# Antibody variants against a SnoaL-like domain-containing protein

The target is a SnoaL-like domain-containing protein: MTMTGLDAWYGYMKSHDLGALRELLHPDAVFESPVVHTPQRGRDITFKYLASAEKVLGGPGFKYVGEWRNATGAVLEFENEIDGIKLNGVDIITFDDSGLITHFKVMVRPLKAINLLHRLMGEQLAAMSKPS

The starting antibody Fv, with VH and VL each numbered sequentially: VH: QVQLVQSGAEVKKPGSSVKVSCKASGGDFDNYFIHWVRQAPGQGLEWMGIILVAFGATYYNQRFKGRVTITADESTSTAYMELSSLRSEDTAVYYCARASLASPHSDVLAVWGQGTLVTVSS VL: DIVMTQTPLSLSVTPGQPASISCRSSQSLVDSNGKIYLHWYLQKPGQSPQLLIYEGSNRFSGVPDRFSGSGSGTDFTLKISRVEAEDVGVYYCMQAWTKPDTFGQGTKLEIK

The two are predicted to dock like this:
């Protein structure tokens, strides 16, 4: 259900608990990055992207500024500023009947912000190929 | 099945550069970590560096002191390793090997190229 | 850099007999969740390396069950319960705990 899944998502955003994040994801969850075209299929890869995004975007400058929802999902508009570059984007999230995330798509503007995220996300994801 | 096919053997003079290619087929190249590993004649394996393809994020073994450049071209599913300022001790077989970010074992080199012999002689 | 030390560097084994190869790291390769960042590769004569054992003890697909890996912390062992002619080659351990990744010196296995 959108309300249950969305409440759980906001709970994760407040707690920053990566264990909670993993429990929100359907085993077949699909992630679509703003910087890589190919959809990322499966809970494990979706978790890696979202956990990395938490480290890149999850600072005190992050805020949701809009919310649109229907029976199966939500669009959450956000703003942030990182390294002096302002960014604006949307999280487009689809939930199953139990409230698990089945699809998570991120879109971002402007071009400078996309390029910044491409670099910072690459650094985070490369760090996940090794411990610590 | 994922395969890595490397460019052919090369003979180079000291002080020049070499660029070895590694073409991937049968998988999702964007999610690859491509590692480069070399083996001098009669010696063991030496790790050179890595790229996460979709992001261009690299890490190099400092033993090469900035002589190594690793790149990838997503449109051709090909990774490259360039070694500059070649010396006779750079004579080796150069391997590419693949791990996948999509794998729960993303640090495991499950697929290897056939190797490229680079000979540096005057 | 993590130093990986293999012993022995050379092994001659009668077919059908067991073989054991030791690998020691200069620091622990185990994270707080128990995951082991130690892998074993075999390079057969004239071939590229191939994965045998990942994360200390897991056999890669297609690897015969006569191969087994064990150990934790800094001490790891690869065992072959009954050596066959196709097992000839050089065995390498590799750590993926920190960059740069590092290999042991290799253990050459021969049939005698």
């Amino acid at each position: 259900m959108t309300m249950t899944g969305l409440d759980a998502w906001y709970g994760y955003m407040k707690s920053h608990d990566l264990g909670a994040l993993r429990e929100l994801l359907h085993p077949d969850a699909v992630f679509e990055s703003p910087v890589v075209h190919t959809p990322q299929r499966g809970r494990d890869i979706t978790f890696k992207y979202l956990a990395s995004a938490e480290k890149v975007l999850g600072g005190p400058g992050f805020k949701y500024v809009g919310e649109w929802r229907n029976a199966t999902g939500a669009v959450l508009e956000f703003e942030n500023e990182i390294d002096g570059i302002k960014l604006n984007g949307v999280d487009i999230i689809t939930f199953d009947d139990s409230g698990l995330i089945t699809h998570f798509k991120v879109m971002v503007r402007p071009l400078k912000a996309i390029n910044l995220l491409h670099r910072l996300m690459g650094e985070q994801l490369a760090a996940m190929s090794k411990p610590s | 099945q994922v395969q890595l096919v490397q460019s052919g053997a090369e003979v180079k003079k000291p002080g020049s550069s070499v660029k070895v290619s590694c073409k991937a087929s049968g998988g999702d190249f964007d999610n690859y970590f491509i590692h480069w590993v070399r083996q001098a004649p009669g010696q063991g394996l030496e790790w050179m560096g890595i790229i996460l393809v979709a992001f261009g994020a690299t890490y190099y073994n400092q033993r090469f002191k900035g002589r190594v450049t690793i790149t990838a071209d997503e449109s051709t599913s090909t990774a490259y390793m360039e070694l500059s300022s070649l010396r006779s001790e750079d004579t080796a077989v150069y391997y590419c090997a693949r791990a996948s970010l999509a794998s729960p074992h993303s640090d495991v080199l499950a697929v290897w190229g056939q190797g490229t012999l680079v000979t540096v002689s005057s | 850099d993590i130093v990986m030390t293999q012993t022995p560097l050379s092994l001659s084994v009668t077919p059908g007999q067991p073989a054991s190869i030791s690998c020691r790291s200069s620091q622990s390769l185990v994270d707080s969740n128990g995951k082991i960042y130690l892998h074993w590769y075999l390079q057969k004569p004239g071939q590229s390396p191939q994965l045998l054992i990942y994360e200390g003890s897991n056999r890669f697909s297609g690897v015969p069950d006569r191969f087994s890996g064990s150990g934790s912390g800094t001490d790891f062992t690869l065992k072959i319960s009954r050596v066959e002619a196709e097992d000839v080659g050089v065995y390498y351990c590799m750590q993926a705990w920190t960059k740069p990744d590092t290999f042991g010196q290799g253990t050459k296995l021969e049939i005698k």

All structures and binding changes described here come from computer predictions, not from laboratory measurements.

1. Q: What happens to binding when the antibody carries VH S106→P? A: Predicted binding improves, and this becomes the best design so far. The serine in CDR-H3 only grazes target K48, M128 and S129, whereas proline rests against M128. Its nonpolar ring suits a methionine neighbour and may also steady the loop.

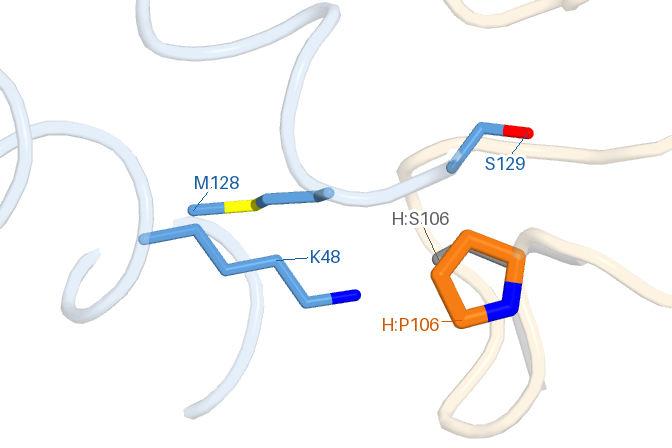
VH S106→P near target K48, M128 and S129, with the old side chain gray, the new one orange and target residues blue. Here and below, any dashes link polar atoms that lie close in one sampled model; the text follows the consensus of the predictions, so the two can differ.

2. Q: Following VH A57→V, how does the antibody compare with the best design so far? A: It is predicted to bind better, and the substitution is kept. Alanine in CDR-H2 scarcely reaches target G122 and A126, while valine settles against G122. Glycine leaves an exposed patch of helix that a compact, branched side chain plausibly covers well. Elsewhere, VH P106 gains contact with target S129, and the VL A96 backbone hydrogen-bonds to target K130.

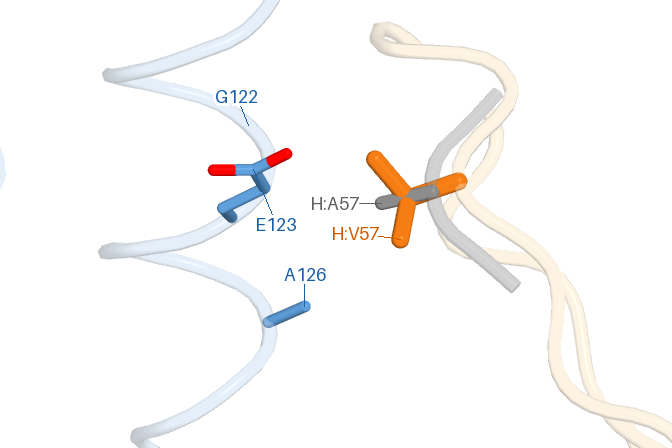
VH A57→V beside target G122, E123 and A126.

3. Q: Where does the VH L52→H/VL K99→R variant stand relative to the best design so far? A: Far behind in predicted binding, so both substitutions are dropped. VH L52 in CDR-H2 lies against target L125 and A126, and VL K99 in CDR-L3 against target K130. The variant cannot be placed reliably on the target. Polar histidine may suit the leucine's nonpolar patch poorly, but this variant cannot separate the two effects.

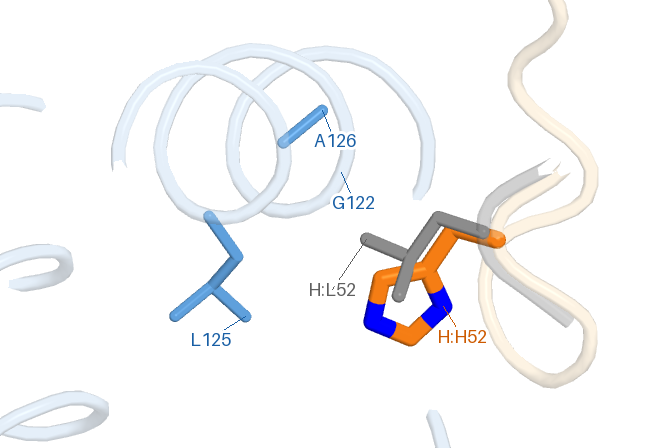
VH L52→H, overlaid on the earlier design's pose, with target G122, L125 and A126.

4. Q: Would VH D107→H help or hurt the interaction? A: It is predicted to hurt badly, so aspartate stays. This CDR-H3 residue goes from brushing target S129 to pressing on S129 and K130. VH D30 and F55 gain contacts around target V35, V36 and T38, but VH L52 loses target L125 and the VH S103 backbone loses its hydrogen bond to target K48. The bulkier ring may shift the antibody away from a better fit.

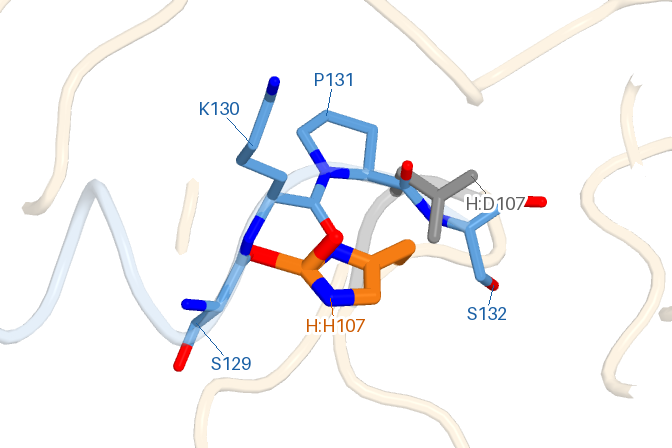
VH D107→H with target S129, K130, P131 and S132.

5. Q: How does VH F55→I affect recognition of the target? A: Predicted recognition suffers greatly, and the variant is set aside. The phenylalanine in CDR-H2 nestles among target V36, Y49, H118, M121, G122 and L125. With isoleucine, no dependable binding arrangement emerges. Hydrophobicity alone seems insufficient in this pocket, which probably needs the reach and flat face of the ring.

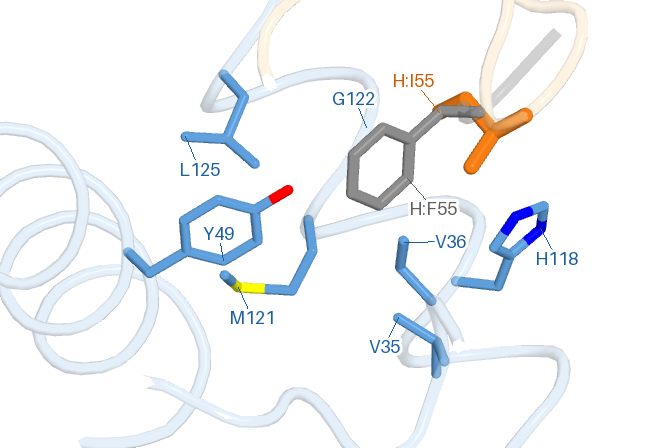
VH F55→I among target V36, Y49, H118, M121 and L125.

6. Q: What happens to binding with VL A96→G? A: Predicted binding deteriorates, so alanine remains. Its backbone in CDR-L3 hydrogen-bonds to target K130, whereas glycine merely skims target P131. New contacts from VH D30 to target V36 and from VH F55 to target V35 do not compensate. Glycine has the same backbone groups, but its flexibility may leave them less well positioned.

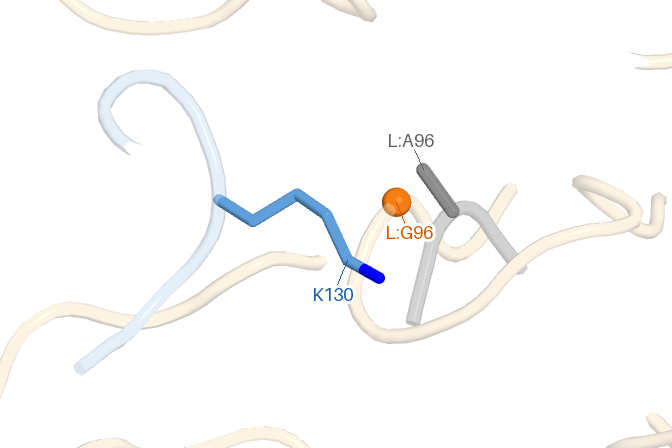
VL A96→G beside target K130.

7. Q: Following VH F55→H, how does the antibody compare with the best design so far? A: It is expected to bind far worse, and phenylalanine is retained. The contacts with target V36, Y49 and the helix from H118 to L125 give way to an uncertain placement. Histidine is flat and aromatic, but also smaller and more polar, probably a poor match for this largely hydrophobic pocket.

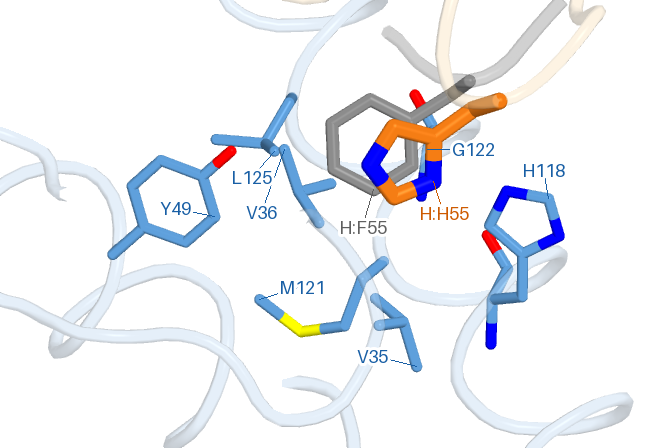
VH F55→H among target V36, Y49, H118, M121 and L125.

8. Q: Where does VH L101→Y stand against the best design so far? A: Far behind in modelled binding, so it is not kept. Leucine in CDR-H3 bridges target I45 and L125 while its backbone hydrogen-bonds to target K48. The tyrosine variant yields no trustworthy complex. A long, rigid ring with a polar tip may not fit between these helical residues.

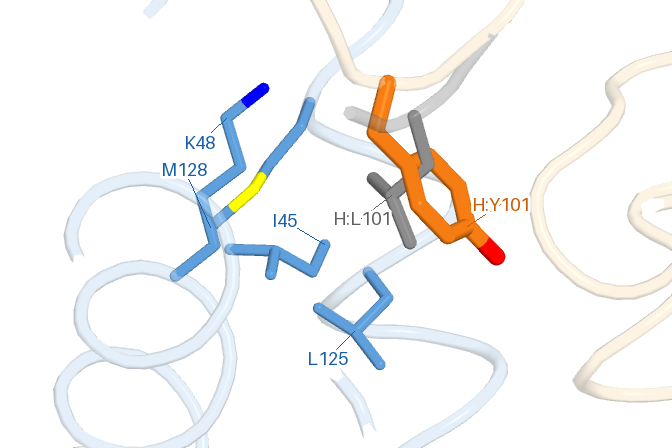
VH L101→Y, overlaid on the earlier design's pose, with target I45, K48, L125 and M128.

9. Q: Would VH L101→V help or hurt? A: It is predicted to hurt severely, and leucine stays. Where leucine touches both target I45 and L125, valine leaves the antibody without a well-defined position. Valine is still nonpolar but is shorter and branches closer to the backbone. Together with the tyrosine result, this suggests a site selective for size and shape.

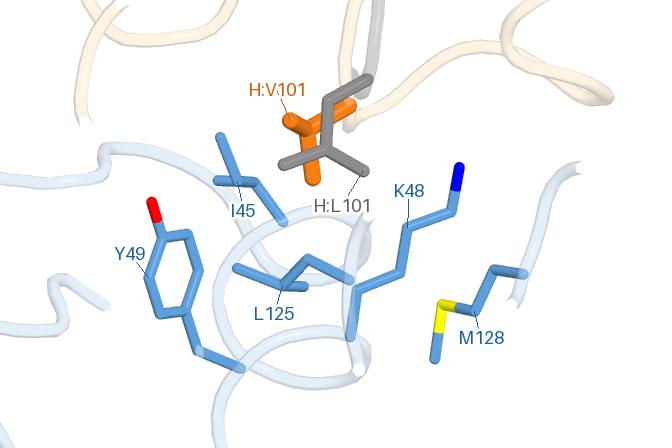
VH L101→V with target I45, K48, Y49, L125 and M128.

10. Q: What is the effect of VH F55→M/VL Y37→F on recognition? A: Computed recognition suffers greatly, and neither substitution is carried forward. Beforehand, VH F55 fills its pocket and VL Y37 in CDR-L1 leans on target K130 and P131. Afterwards, the complex is too uncertain to assign contacts. Methionine replaces a rigid ring with a flexible chain, phenylalanine removes a hydroxyl, and either or both could be responsible.

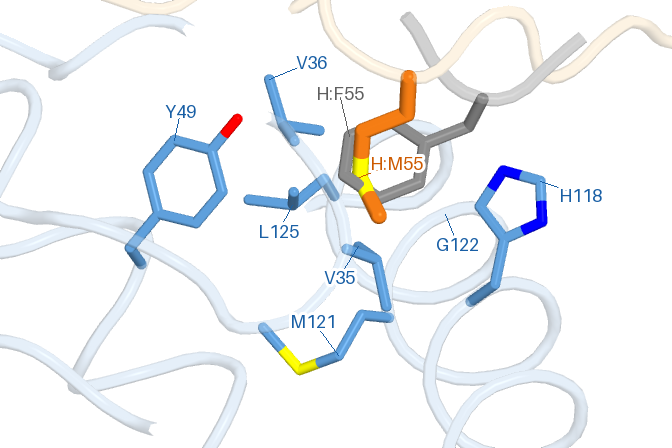
VH F55→M among target V36, Y49, H118, M121 and L125.

11. Q: What happens to binding when the antibody carries VH V57→Q? A: Binding is expected to deteriorate, so valine remains. Glutamine keeps the contact with target G122, adds E123 and A126, and hydrogen-bonds to the R119 backbone. Other contacts shift, and VL K99 gains a hydrogen bond to the target S129 backbone. However, target K130 loses both its hydrogen bond to VL A96 and its salt bridge with VL D101. These distant losses may outweigh the gains.

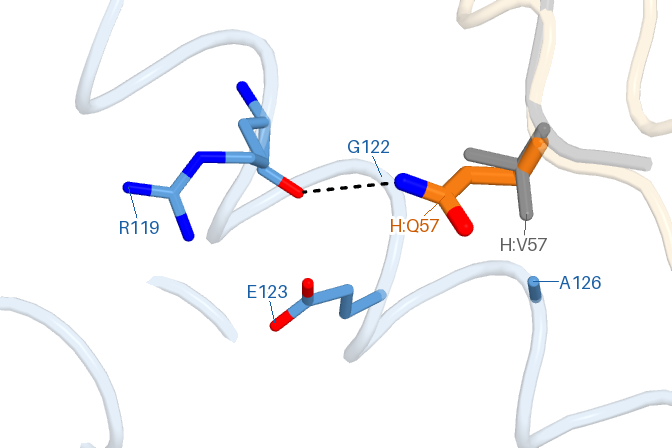
VH V57→Q beside target R119, G122, E123 and A126.

12. Q: Following VH V57→G, how does the antibody compare with the best design so far? A: It is predicted to bind much worse, and the variant is dropped. Glycine removes the side chain that covers target G122, and no convincing bound arrangement is found. Lost packing and a looser CDR-H2 are both plausible causes.

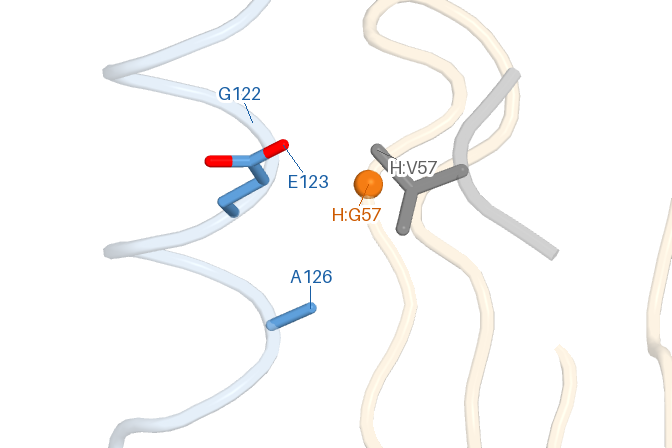
VH V57→G beside target G122, E123 and A126.

13. Q: Where does VH F55→Y stand relative to the best design so far? A: Behind it in predicted binding, so phenylalanine stays. Tyrosine preserves the pocket contacts and adds a hydrogen bond to target Y49. VH V57 and P106 gain contact with target A126 and M128 respectively, while VL A96 loses its bond to target K130. The ring appears to fit, but burying a hydroxyl may cost more than the new bond returns.

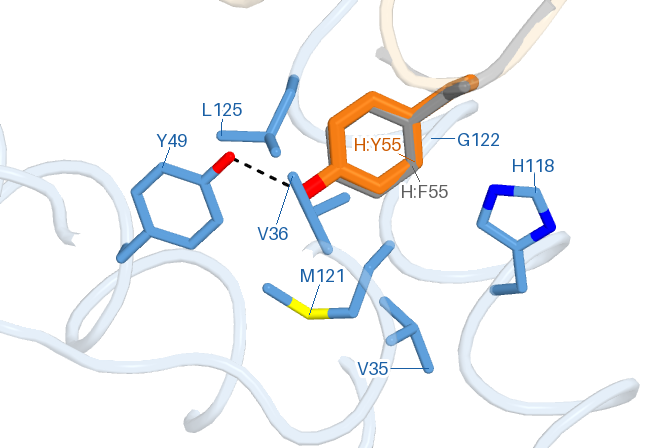
VH F55→Y among target V36, Y49, H118, M121 and L125.

14. Q: Would VH L52→E help or hurt the interaction? A: It is predicted to hurt greatly, and leucine is retained. Leucine covers target L125 and A126, whereas the glutamate variant has no reliable placement. Those nonpolar side chains offer nothing to balance a buried charge, so this position probably needs a hydrophobic residue.

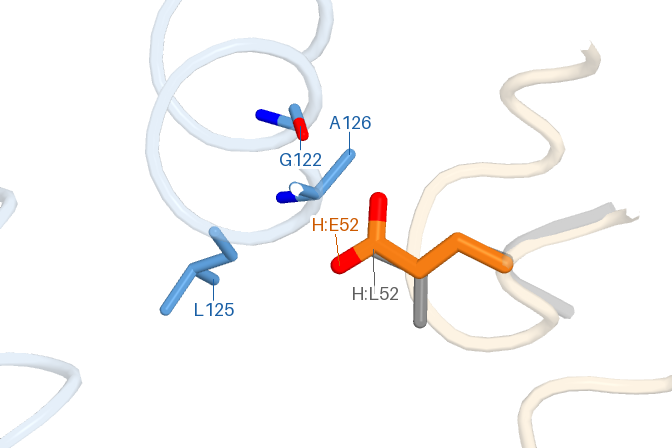
VH L52→E, overlaid on the earlier design's pose, with target G122, L125 and A126.

15. Q: How does VH D30→G/VH S100→D affect recognition? A: Predicted recognition improves, and both substitutions join the best design so far. VH D30 in CDR-H1 hydrogen-bonds to target T38, while glycine makes no lasting contact. Neither residue at VH 100 in CDR-H3 consistently touches the target. VH V57 gains target A126, and VH P106 moves from target S129 to M128, but VL A96 and W97 lose target K130 and P131 respectively. These contacts do not explain the gain, and neither substitution can be credited alone.

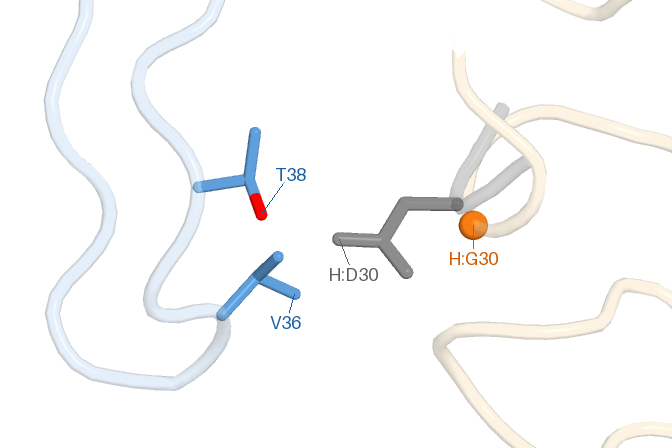
VH D30→G near target V36 and T38.

16. Q: What happens to binding with VH D107→N? A: Predicted binding stays about level, so the design keeps aspartate. By now the aspartate rests against target S129, and asparagine does the same. The two are similar in size, which suggests that charge matters little here and that histidine's earlier penalty reflects its bulk or shape.

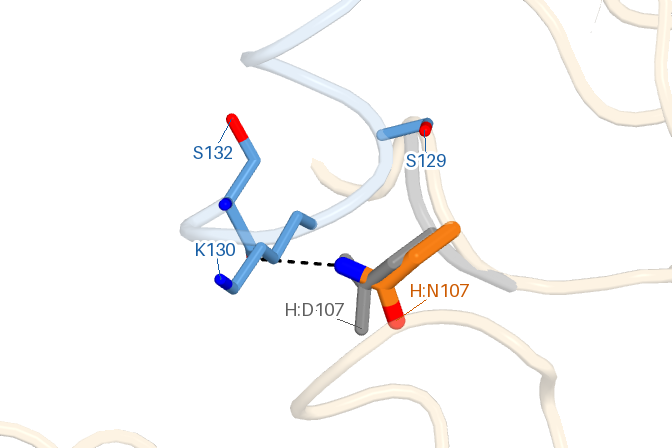
VH D107→N with target S129, K130 and S132.

17. Q: Following VL K99→M, how does the antibody compare with the best design so far? A: It is predicted to bind better, and the substitution is kept. Lysine hydrogen-bonds to the target S129 backbone, whereas methionine lies against target K130. An uncharged chain can plausibly cover that lysine's hydrocarbon stem without repelling its charge. VL A96 and W97 regain target K130 and P131, while VH P106 moves back from target M128 to S129, which VH D107 releases.

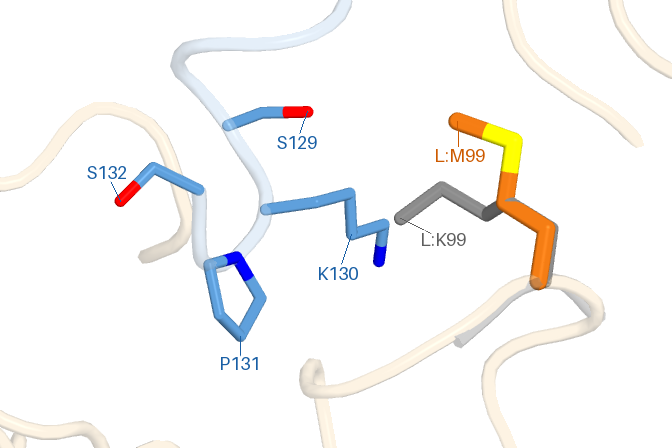
VL K99→M with target S129, K130, P131 and S132.

The best design overall carries VH D30→G/A57→V/S100→D/S106→P and VL K99→M, and is predicted to bind far better than the start, with a confidently modelled interface: VH: QVQLVQSGAEVKKPGSSVKVSCKASGGDFGNYFIHWVRQAPGQGLEWMGIILVAFGVTYYNQRFKGRVTITADESTSTAYMELSSLRSEDTAVYYCARADLASPHPDVLAVWGQGTLVTVSS VL: DIVMTQTPLSLSVTPGQPASISCRSSQSLVDSNGKIYLHWYLQKPGQSPQLLIYEGSNRFSGVPDRFSGSGSGTDFTLKISRVEAEDVGVYYCMQAWTMPDTFGQGTKLEIK

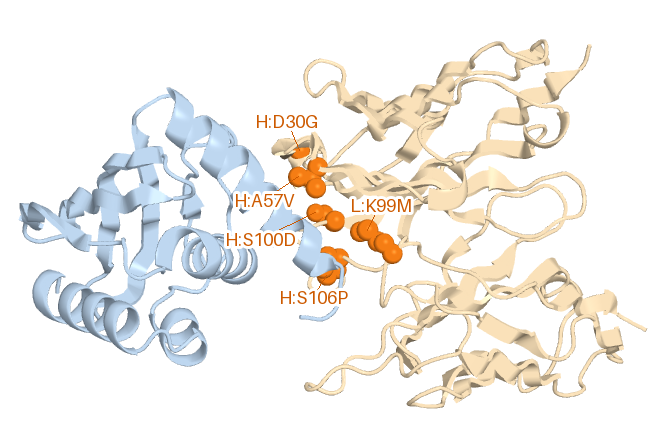
The whole final complex, with the target pale blue, the antibody pale orange and side chains that differ from the start as orange spheres.

The predictions favor closely fitted nonpolar side chains against the target's helices. VH 55 does best with phenylalanine in the pocket around target V36, Y49 and M121, and VH 52 and 101 with leucines flanking target L125. Valine suits VH 57 over target G122, and proline suits VH 106 near target M128 and S129.

At the target's K130–P131 loop, they favor methionine at VL 99 and alanine at VL 96, alongside the rings of VL Y37 and W97 and the salt bridge from VL D101. VH G30 and D100 are supported only as a pair, and VH 107 accepts aspartate or asparagine.

They disfavor negative charge at VH 52, polar or non-aromatic replacements at VH 55, a larger or smaller residue at VH 101, histidine at VH 107, glutamine at VH 57, and glycine at VH 57 or VL 96. An added local contact is best judged together with what the rest of the interface loses.